Researcher: The target is a MoaD/ThiS family protein from a Spirochaetota bacterium, or possibly one domain of it: MFKKKEIEIKVKLYSGLHKDASIDRYNPDEGYILKIPKGSRVRYVVKQLGLPDIYSLAYFCNGQRIGIFTKLREGDELSCFRPSGGG

The starting binder is a nanobody: QVQLQESGGGLVQAGGSLRLSCAASGNLFGVVRMGWYRQAPGKERELVAGIFSGGVTIYADSVKGRFTISRDNAKNTVYLQMNSLKPEDTAVYYCAVRKRDPGDPSKFEQYWGQGTQVTVSS

Co-folded model of the target and the binder:
Amino acid sequence: MFKKKEIEIKVKLYSGLHKDASIDRYNPDEGYILKIPKGSRVRYVVKQLGLPDIYSLAYFCNGQRIGIFTKLREGDELSCFRPSGGG
Amino acid sequence: QVQLQESGGGLVQAGGSLRLSCAASGNLFGVVRMGWYRQAPGKERELVAGIFSGGVTIYADSVKGRFTISRDNAKNTVYLQMNSLKPEDTAVYYCAVRKRDPGDPSKFEQYWGQGTQVTVSS
């Protein structure tokens, strides 16, 4: 039987998004470790976490701006931000 | 509407292992995550590990590589295997179930077990 491979990523939630993921104690510098299927894209991860308005959030991987359909790789750091309003 | 039965806590020496179990019953429709939180005296409750309905697992950075969450879907039971335990892991561990609110799919409800004490002696 062939076992599907998982990858490990770190997710850092900003702009209060940790509350939407039901994480009570929060240190954004630590983040949380996720084990996800190899080949997963940002969209899959943020849907699993239950984040709101996922097409309107800003995503960064290892400091670079990325889109919601970007593939994640072993060891990636995904940062999620709520966009600032115009005001 | 959801009942959670925890077991497996206790006293263990540093470097030891424990396995926590949490059996869920009642209305489990809409469950999106099952997992474990812990609360040490004078500290805020924190998410330690969770397993989502799709099988994704999440861990606090402080337990990476030491704790493993798993699930037996036939028994609606989640397990937390805790290896290489440290005195800092001493806490009451709570099983929790997160369900999507049937009236508002953007909202969630959280159900809690009674807690099981884990004490790690140096």

Numbering runs sequentially along each chain, without antibody conventions. Where does the nanobody sit?

Modeller: Every structure and outcome here is a computational prediction, with no assay behind it. Binder residues 57 to 59 in CDR2 run alongside the target strand from Y32 to K35, while binder F52 and V56 reach the helix carrying target Y44, Q48 and L49. Binder R33, Y37 and R98 hydrogen-bond to the backbone around target D20 to S22. The framework adds salt bridges to target E8, K10 and R25.

Researcher: The starting design is our reference, and each step builds on whichever design is best so far. Binder T57 shares a backbone hydrogen bond with target K35. Would you keep the T57A variant or drop it?

Modeller: Drop it; predicted binding suffers. Alanine makes the same bond, so the contacts don't explain the loss. Threonine's side chain may help hold this stretch of CDR2 in shape.

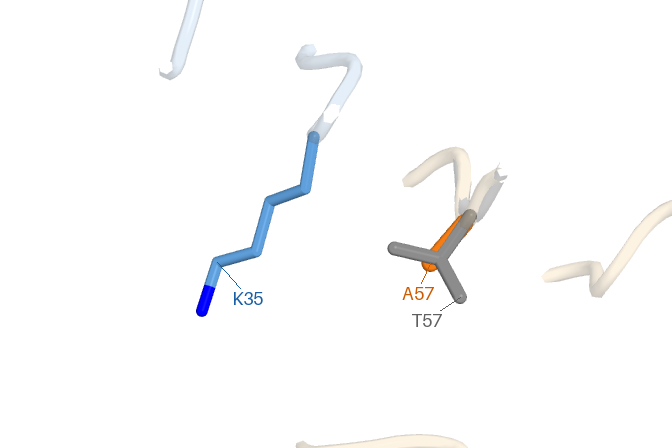
T57A beside target K35, with the old side chain gray, the new one orange and target residues blue. Here and below, any dashes link polar atoms that lie close in one sampled model; a bond that most other predictions lack is treated as absent in the text.

Researcher: Y59, also in CDR2, pairs its backbone with target I33 and rests against target K35. Does Y59F improve binding?

Modeller: Yes, in the prediction, and it becomes the reference. Phenylalanine keeps both contacts. A ring without the hydroxyl may suit the hydrocarbon part of the lysine, though no new contact accounts for the gain.

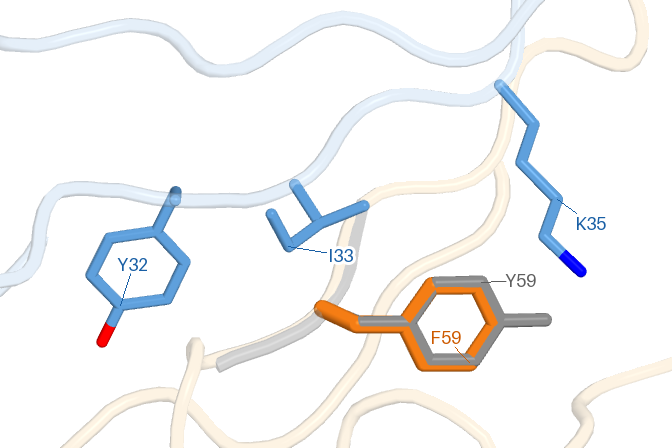
Y59F with target Y32, I33 and K35.

Researcher: D101 in CDR3 has no lasting contact with the target. Could D101S cost the binder some grip?

Modeller: No, the modelled grip stays about as before. Serine makes no steady contact either, so the lost charge probably lies too far away to matter. The reference stands.

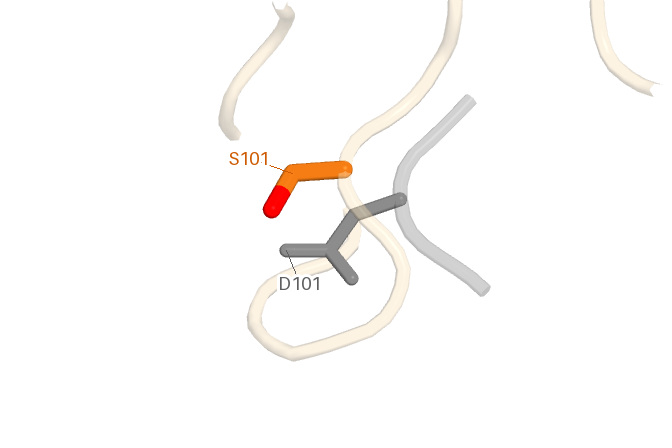
D101S, with no target residue near enough to draw.

Researcher: What is the expected outcome of T57V, at the position whose backbone bonds to target K35?

Modeller: Probably diminished binding, so threonine stays. The backbone bond again survives. Valine has nearly threonine's shape, and since both it and alanine fall short, I infer that the hydroxyl matters, although it has no evident partner on the target.

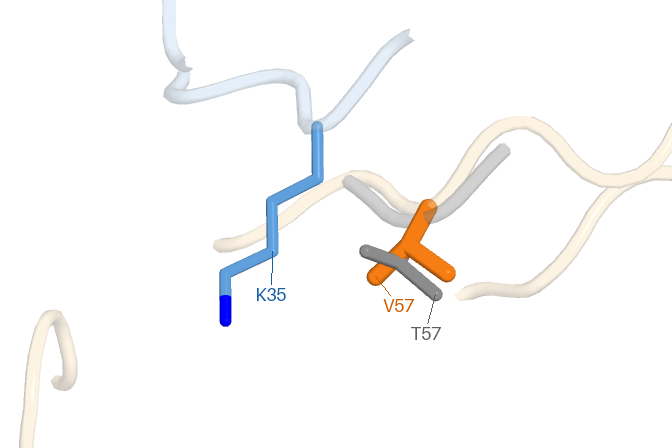
T57V beside target K35.

Researcher: R98 in CDR3 hydrogen-bonds to target S22 and the backbone of D20 and L49, and lies against A21 and S22. Keep R98Q or drop it?

Modeller: Drop it; computed binding weakens. Glutamine retains only the bond to target S22. Being shorter and neutral, it probably can't serve the backbone carbonyls near the helix ends as arginine does.

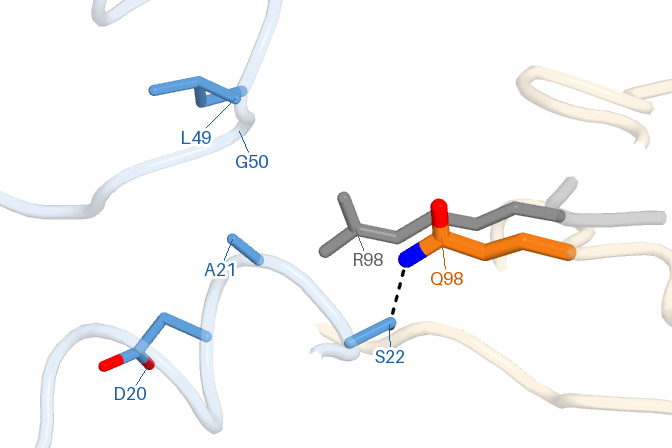
R98Q with target D20, A21, S22, L49 and G50.

Researcher: I58 in CDR2 nestles against target Y32 and L34. Does I58E improve binding?

Modeller: No, predicted binding is far worse, and the variant is discarded. It has no reliable placement on the target, so there are no new contacts to describe. The likely problem is burying a charge against an aromatic ring and a leucine, where nothing replaces the water it gives up.

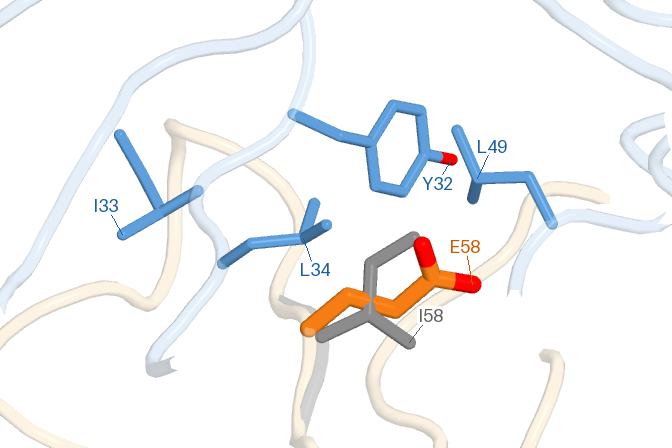
I58E overlaid on the reference pose, with target Y32, I33, L34 and L49.

Researcher: Consider R33N+G54Q+F59Y+R98Y. R33 in CDR1 bonds to the backbone of target A21 and S22, and G54 in CDR2 grazes target Y44 and Q48. F59 meets target I33 and K35, and R98 bonds to target D20, S22 and L49. Could this cost some grip?

Modeller: Yes, the modelled grip loosens greatly, so none of it carries forward. N33 only brushes target A21 and S22, and Y98 merely leans on S22. Q54 settles against target Q48 and Y59 keeps its contacts, but binder L47 loses a hydrogen bond to target Y32, and binder A60 loses touch with it. Removing both arginines is a plausible cause, though the effects can't be separated.

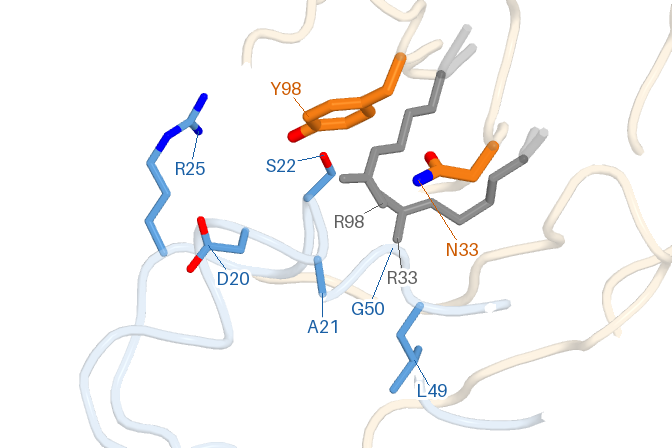
R98Y and R33N with target D20, A21, S22, R25, L49 and G50.

Researcher: In R33S+F52V+T57Q+I58E, the old residues touch target A21 and S22, Q48 and L49, K35, and Y32 and L34, respectively. What is the expected outcome?

Modeller: Much diminished binding is predicted, with no dependable bound arrangement, so the reference stays. I58E does that by itself, which means we learn little about the other three substitutions beyond their failure to rescue it.

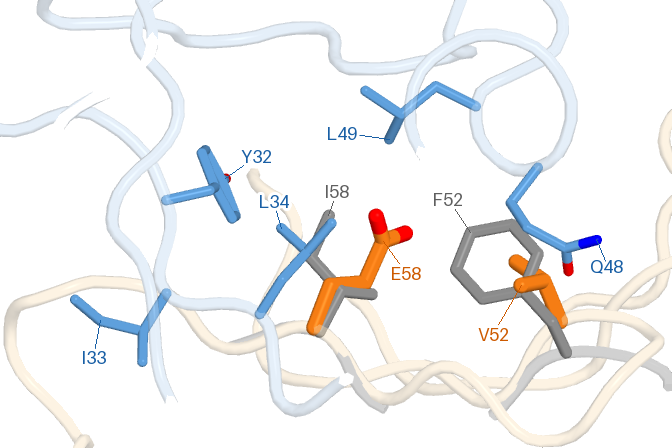
I58E and F52V overlaid on the reference pose, with target Y32, I33, L34, Q48 and L49.

Researcher: G103 in CDR3 makes no steady target contact. Would you keep G103D or drop it?

Modeller: Either way; predicted binding hardly shifts, and the reference keeps glycine. Aspartate finds no partner. As with position 101, this part of the loop seems to lie outside the interface.

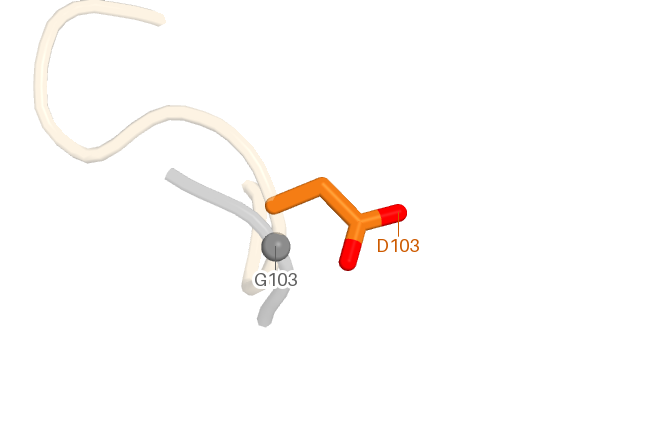
G103D, with no target residue within drawing range.

Researcher: F108, further along CDR3, just brushes target G50. Does F108L improve binding?

Modeller: No, it makes computed binding worse, so F108 remains. Leucine loses even that light touch. Glycine leaves the target's backbone exposed, and a broad ring may cover it better, or may support the shape of CDR3.

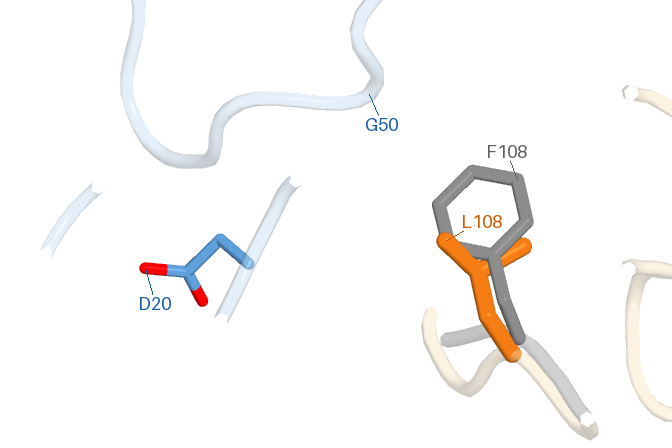
F108L with target D20 and G50.

Researcher: V56 in CDR2 sits against target I36, Y44 and Q48. Could V56P cost some grip?

Modeller: No, the predicted grip tightens, and this becomes the reference, now carrying V56P+Y59F. Proline touches the same residues. It remains compact and nonpolar between the target's strand and helix, and its ring may fix the backbone in a shape that suits binding.

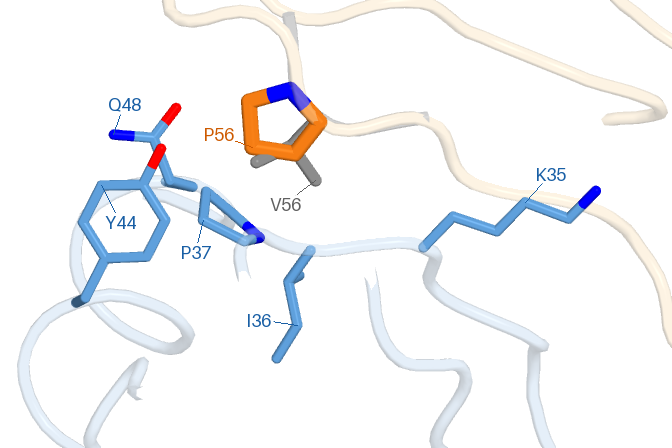
V56P with target K35, I36, P37, Y44 and Q48.

Researcher: What is expected of F52Y+P56S+T57V+R98G? F52 covers target Q48 and L49, P56 meets I36, Y44 and Q48, T57 bonds to K35, and R98 bonds to D20, S22 and L49.

Modeller: Probably far weaker binding, so we leave it behind. The prediction no longer settles on a trustworthy pose. Two nonpolar contacts become more polar, the arginine side chain disappears, and T57V is already unfavorable alone. The damage could come from several of these.

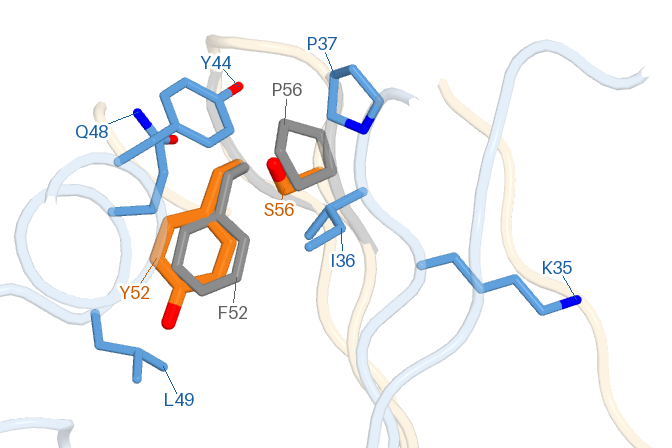
F52Y and P56S overlaid on the reference pose, with target K35, I36, P37, Y44, Q48 and L49.

Researcher: Take F52I+T57V+F59L+F108M. F52 lies on target Q48 and L49, T57 bonds to K35, F59 meets I33 and K35, and F108 now rests on G50. Keep or drop?

Modeller: Drop it; predicted binding suffers badly. I52 holds target Q48 but loses L49, L59 lets go of K35, and M108 has no steady contact. Both backbone bonds persist, and V57 adds contact with target K35. Hydrophobicity alone may not replace the reach and flat faces of three rings, though T57V probably contributes too.

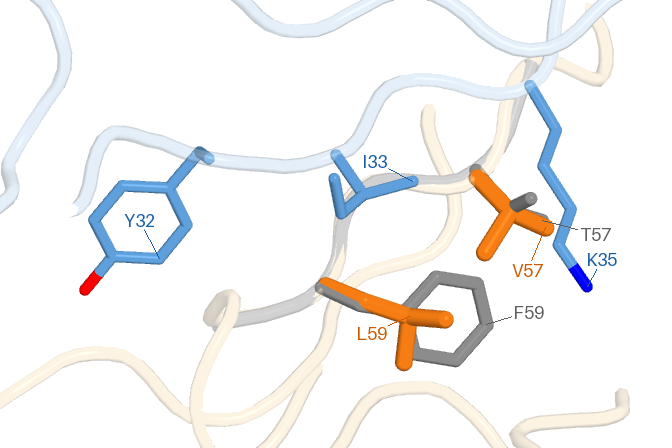
T57V and F59L with target Y32, I33 and K35.

Researcher: With P56 set against target I36, Y44 and Q48, does P56N improve binding?

Modeller: No, modelled binding is far worse, so proline stays. The binder shifts position, N56 only skims target L34, and binder F59 comes off target K35. Valine and proline both fit here, which suggests that a polar amide is poorly suited to this largely nonpolar spot.

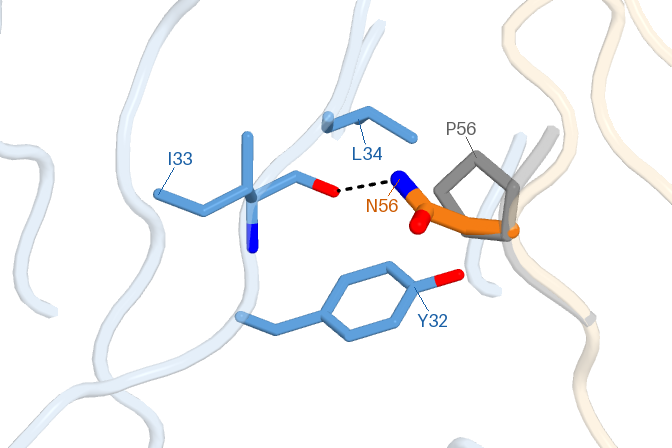
P56N with target Y32, I33 and L34, the earlier binder overlaid on the variant's pose.

Researcher: R98 still bonds to target D20, S22 and L49 and leans on A21. Could R98K cost some grip?

Modeller: No, the predicted grip is about unchanged, and the reference keeps arginine. Lysine bonds to target S22 and the D20 backbone and lies against S22, while losing A21 and L49. Set beside glutamine, this suggests that length and positive charge matter more than arginine's full set of bonds.

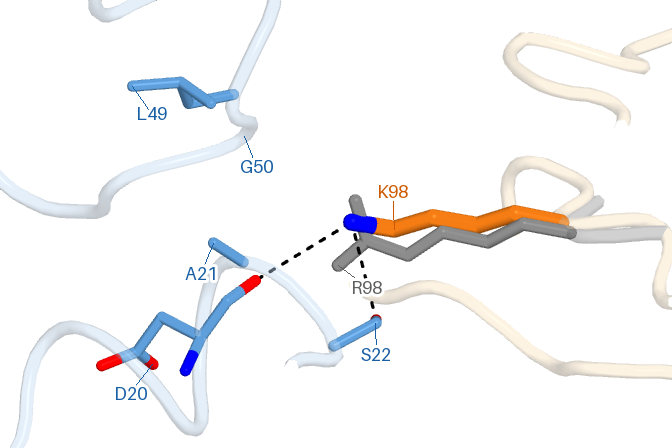
R98K with target D20, A21, S22, L49 and G50.

Researcher: In the reference containing P56, F108 rests on target G50. What is the expected outcome of F108L here?

Modeller: Probably diminished binding, so phenylalanine is retained. Leucine again makes no lasting contact. The same result in both backgrounds strengthens the case that the ring is useful at this edge of the site.

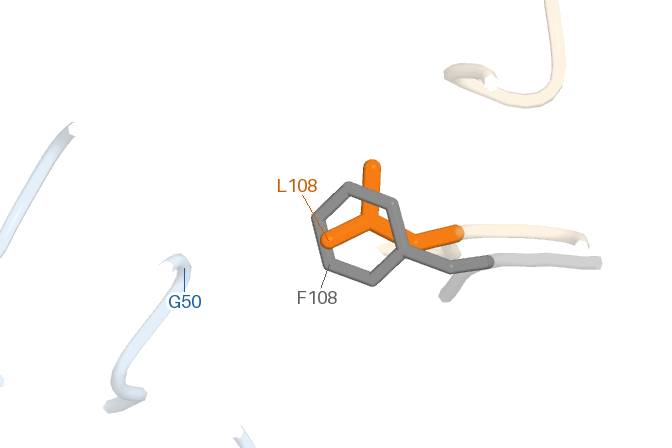
F108L beside target G50.

Researcher: Would you keep or drop R98T, which replaces the arginine bonded to target D20, S22 and L49?

Modeller: Drop it; computed binding falls. Threonine has no steady target contact, and a new touch between binder L47 and target I23 doesn't compensate. This fits the inferred need for a long, positive side chain.

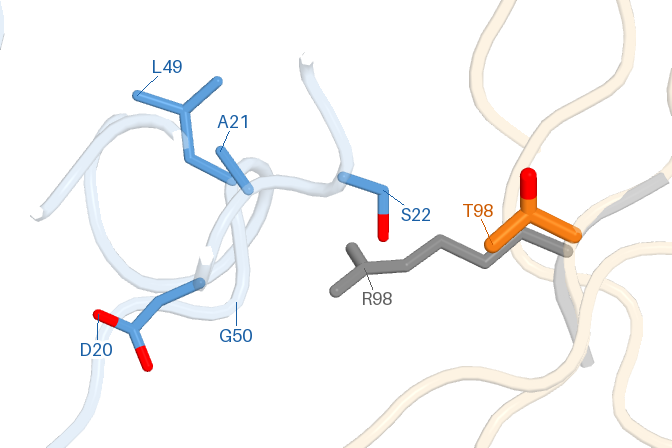
R98T with target D20, A21, S22, L49 and G50.

Researcher: Consider V32N+F59Y+S106T+Q110R. V32 in CDR1 and S106 in CDR3 have no steady contacts, F59 meets target I33 and K35, and Q110 in CDR3 grazes target S22. Does this improve binding?

Modeller: Yes, as predicted it does, and it becomes the reference. R110 forms a salt bridge with target D24, lies against S22 and bonds to its backbone. N32 brushes target Q48, T106 stays clear, and Y59 keeps the same contacts. Binder R98 gains a bond to the target Q48 backbone but stops leaning on A21 and S22. R110 is the most plausible contributor, although no variant isolates it. Restoring tyrosine needn't be helping, given the earlier preference for phenylalanine.

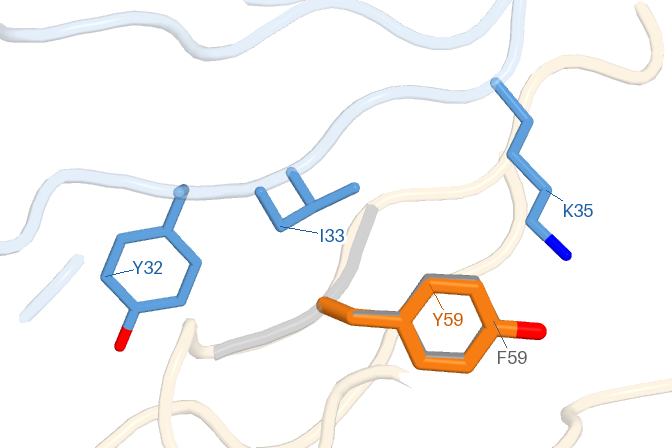
F59Y with target Y32, I33 and K35.

Researcher: G54 lightly touches target Y44 and Q48. Could G54M cost some grip?

Modeller: No, the modelled grip stays much the same, so glycine remains. Methionine lies against target Q48, and binder P56 gains contact with target I36. Those gains may be offset by losing glycine's backbone freedom, but the contacts don't settle it.

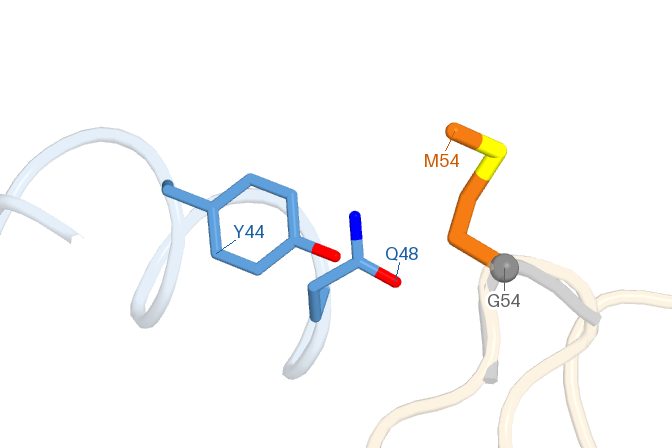
G54M with target Y44 and Q48.

Researcher: Which design comes out best overall?

Modeller: The one carrying V32N+V56P+S106T+Q110R, with position 59 back at tyrosine. It is predicted to bind far better than the start, with a confidently modelled interface. Its sequence is: QVQLQESGGGLVQAGGSLRLSCAASGNLFGVNRMGWYRQAPGKERELVAGIFSGGPTIYADSVKGRFTISRDNAKNTVYLQMNSLKPEDTAVYYCAVRKRDPGDPTKFERYWGQGTQVTVSS

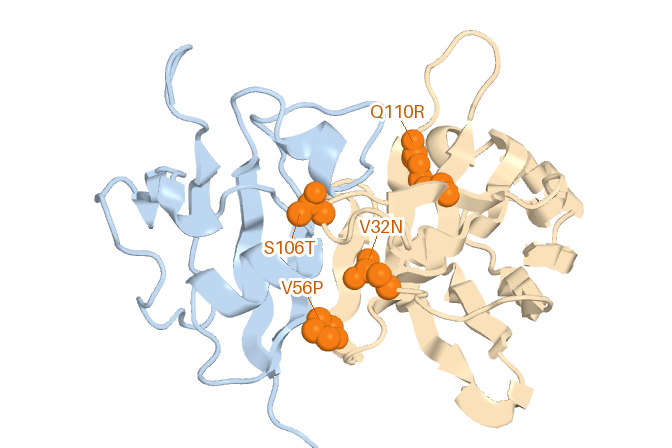
The final complex, with the target pale blue, the binder pale orange and side chains differing from the start as orange spheres.

Researcher: What does this target want from a binder?

Modeller: The predictions favor a CDR2 that pairs its backbone with target I33 and K35, with threonine at binder position 57, hydrophobic isoleucine at 58 and an aromatic ring at 59, where phenylalanine wins the direct comparison. Against the target helix they favor something compact and nonpolar at 56, preferably proline. Binder F52 is worth retaining, though it is only changed in combinations, and F108 is preferred beside target G50.

Around target D20 to D24, they favor long, positive side chains: arginine or lysine at binder 98 and, with less direct evidence, arginines at 33 and 110. Framework contacts with target K10, R25 and Y32 persist but are untested. Binder positions 54, 101 and 103 tolerate the substitutions tried without benefit. The predictions argue against a negative charge at 58, a polar amide at 56, shorter neutral residues at 98, losing the hydroxyl at 57, and replacing several interface rings at once.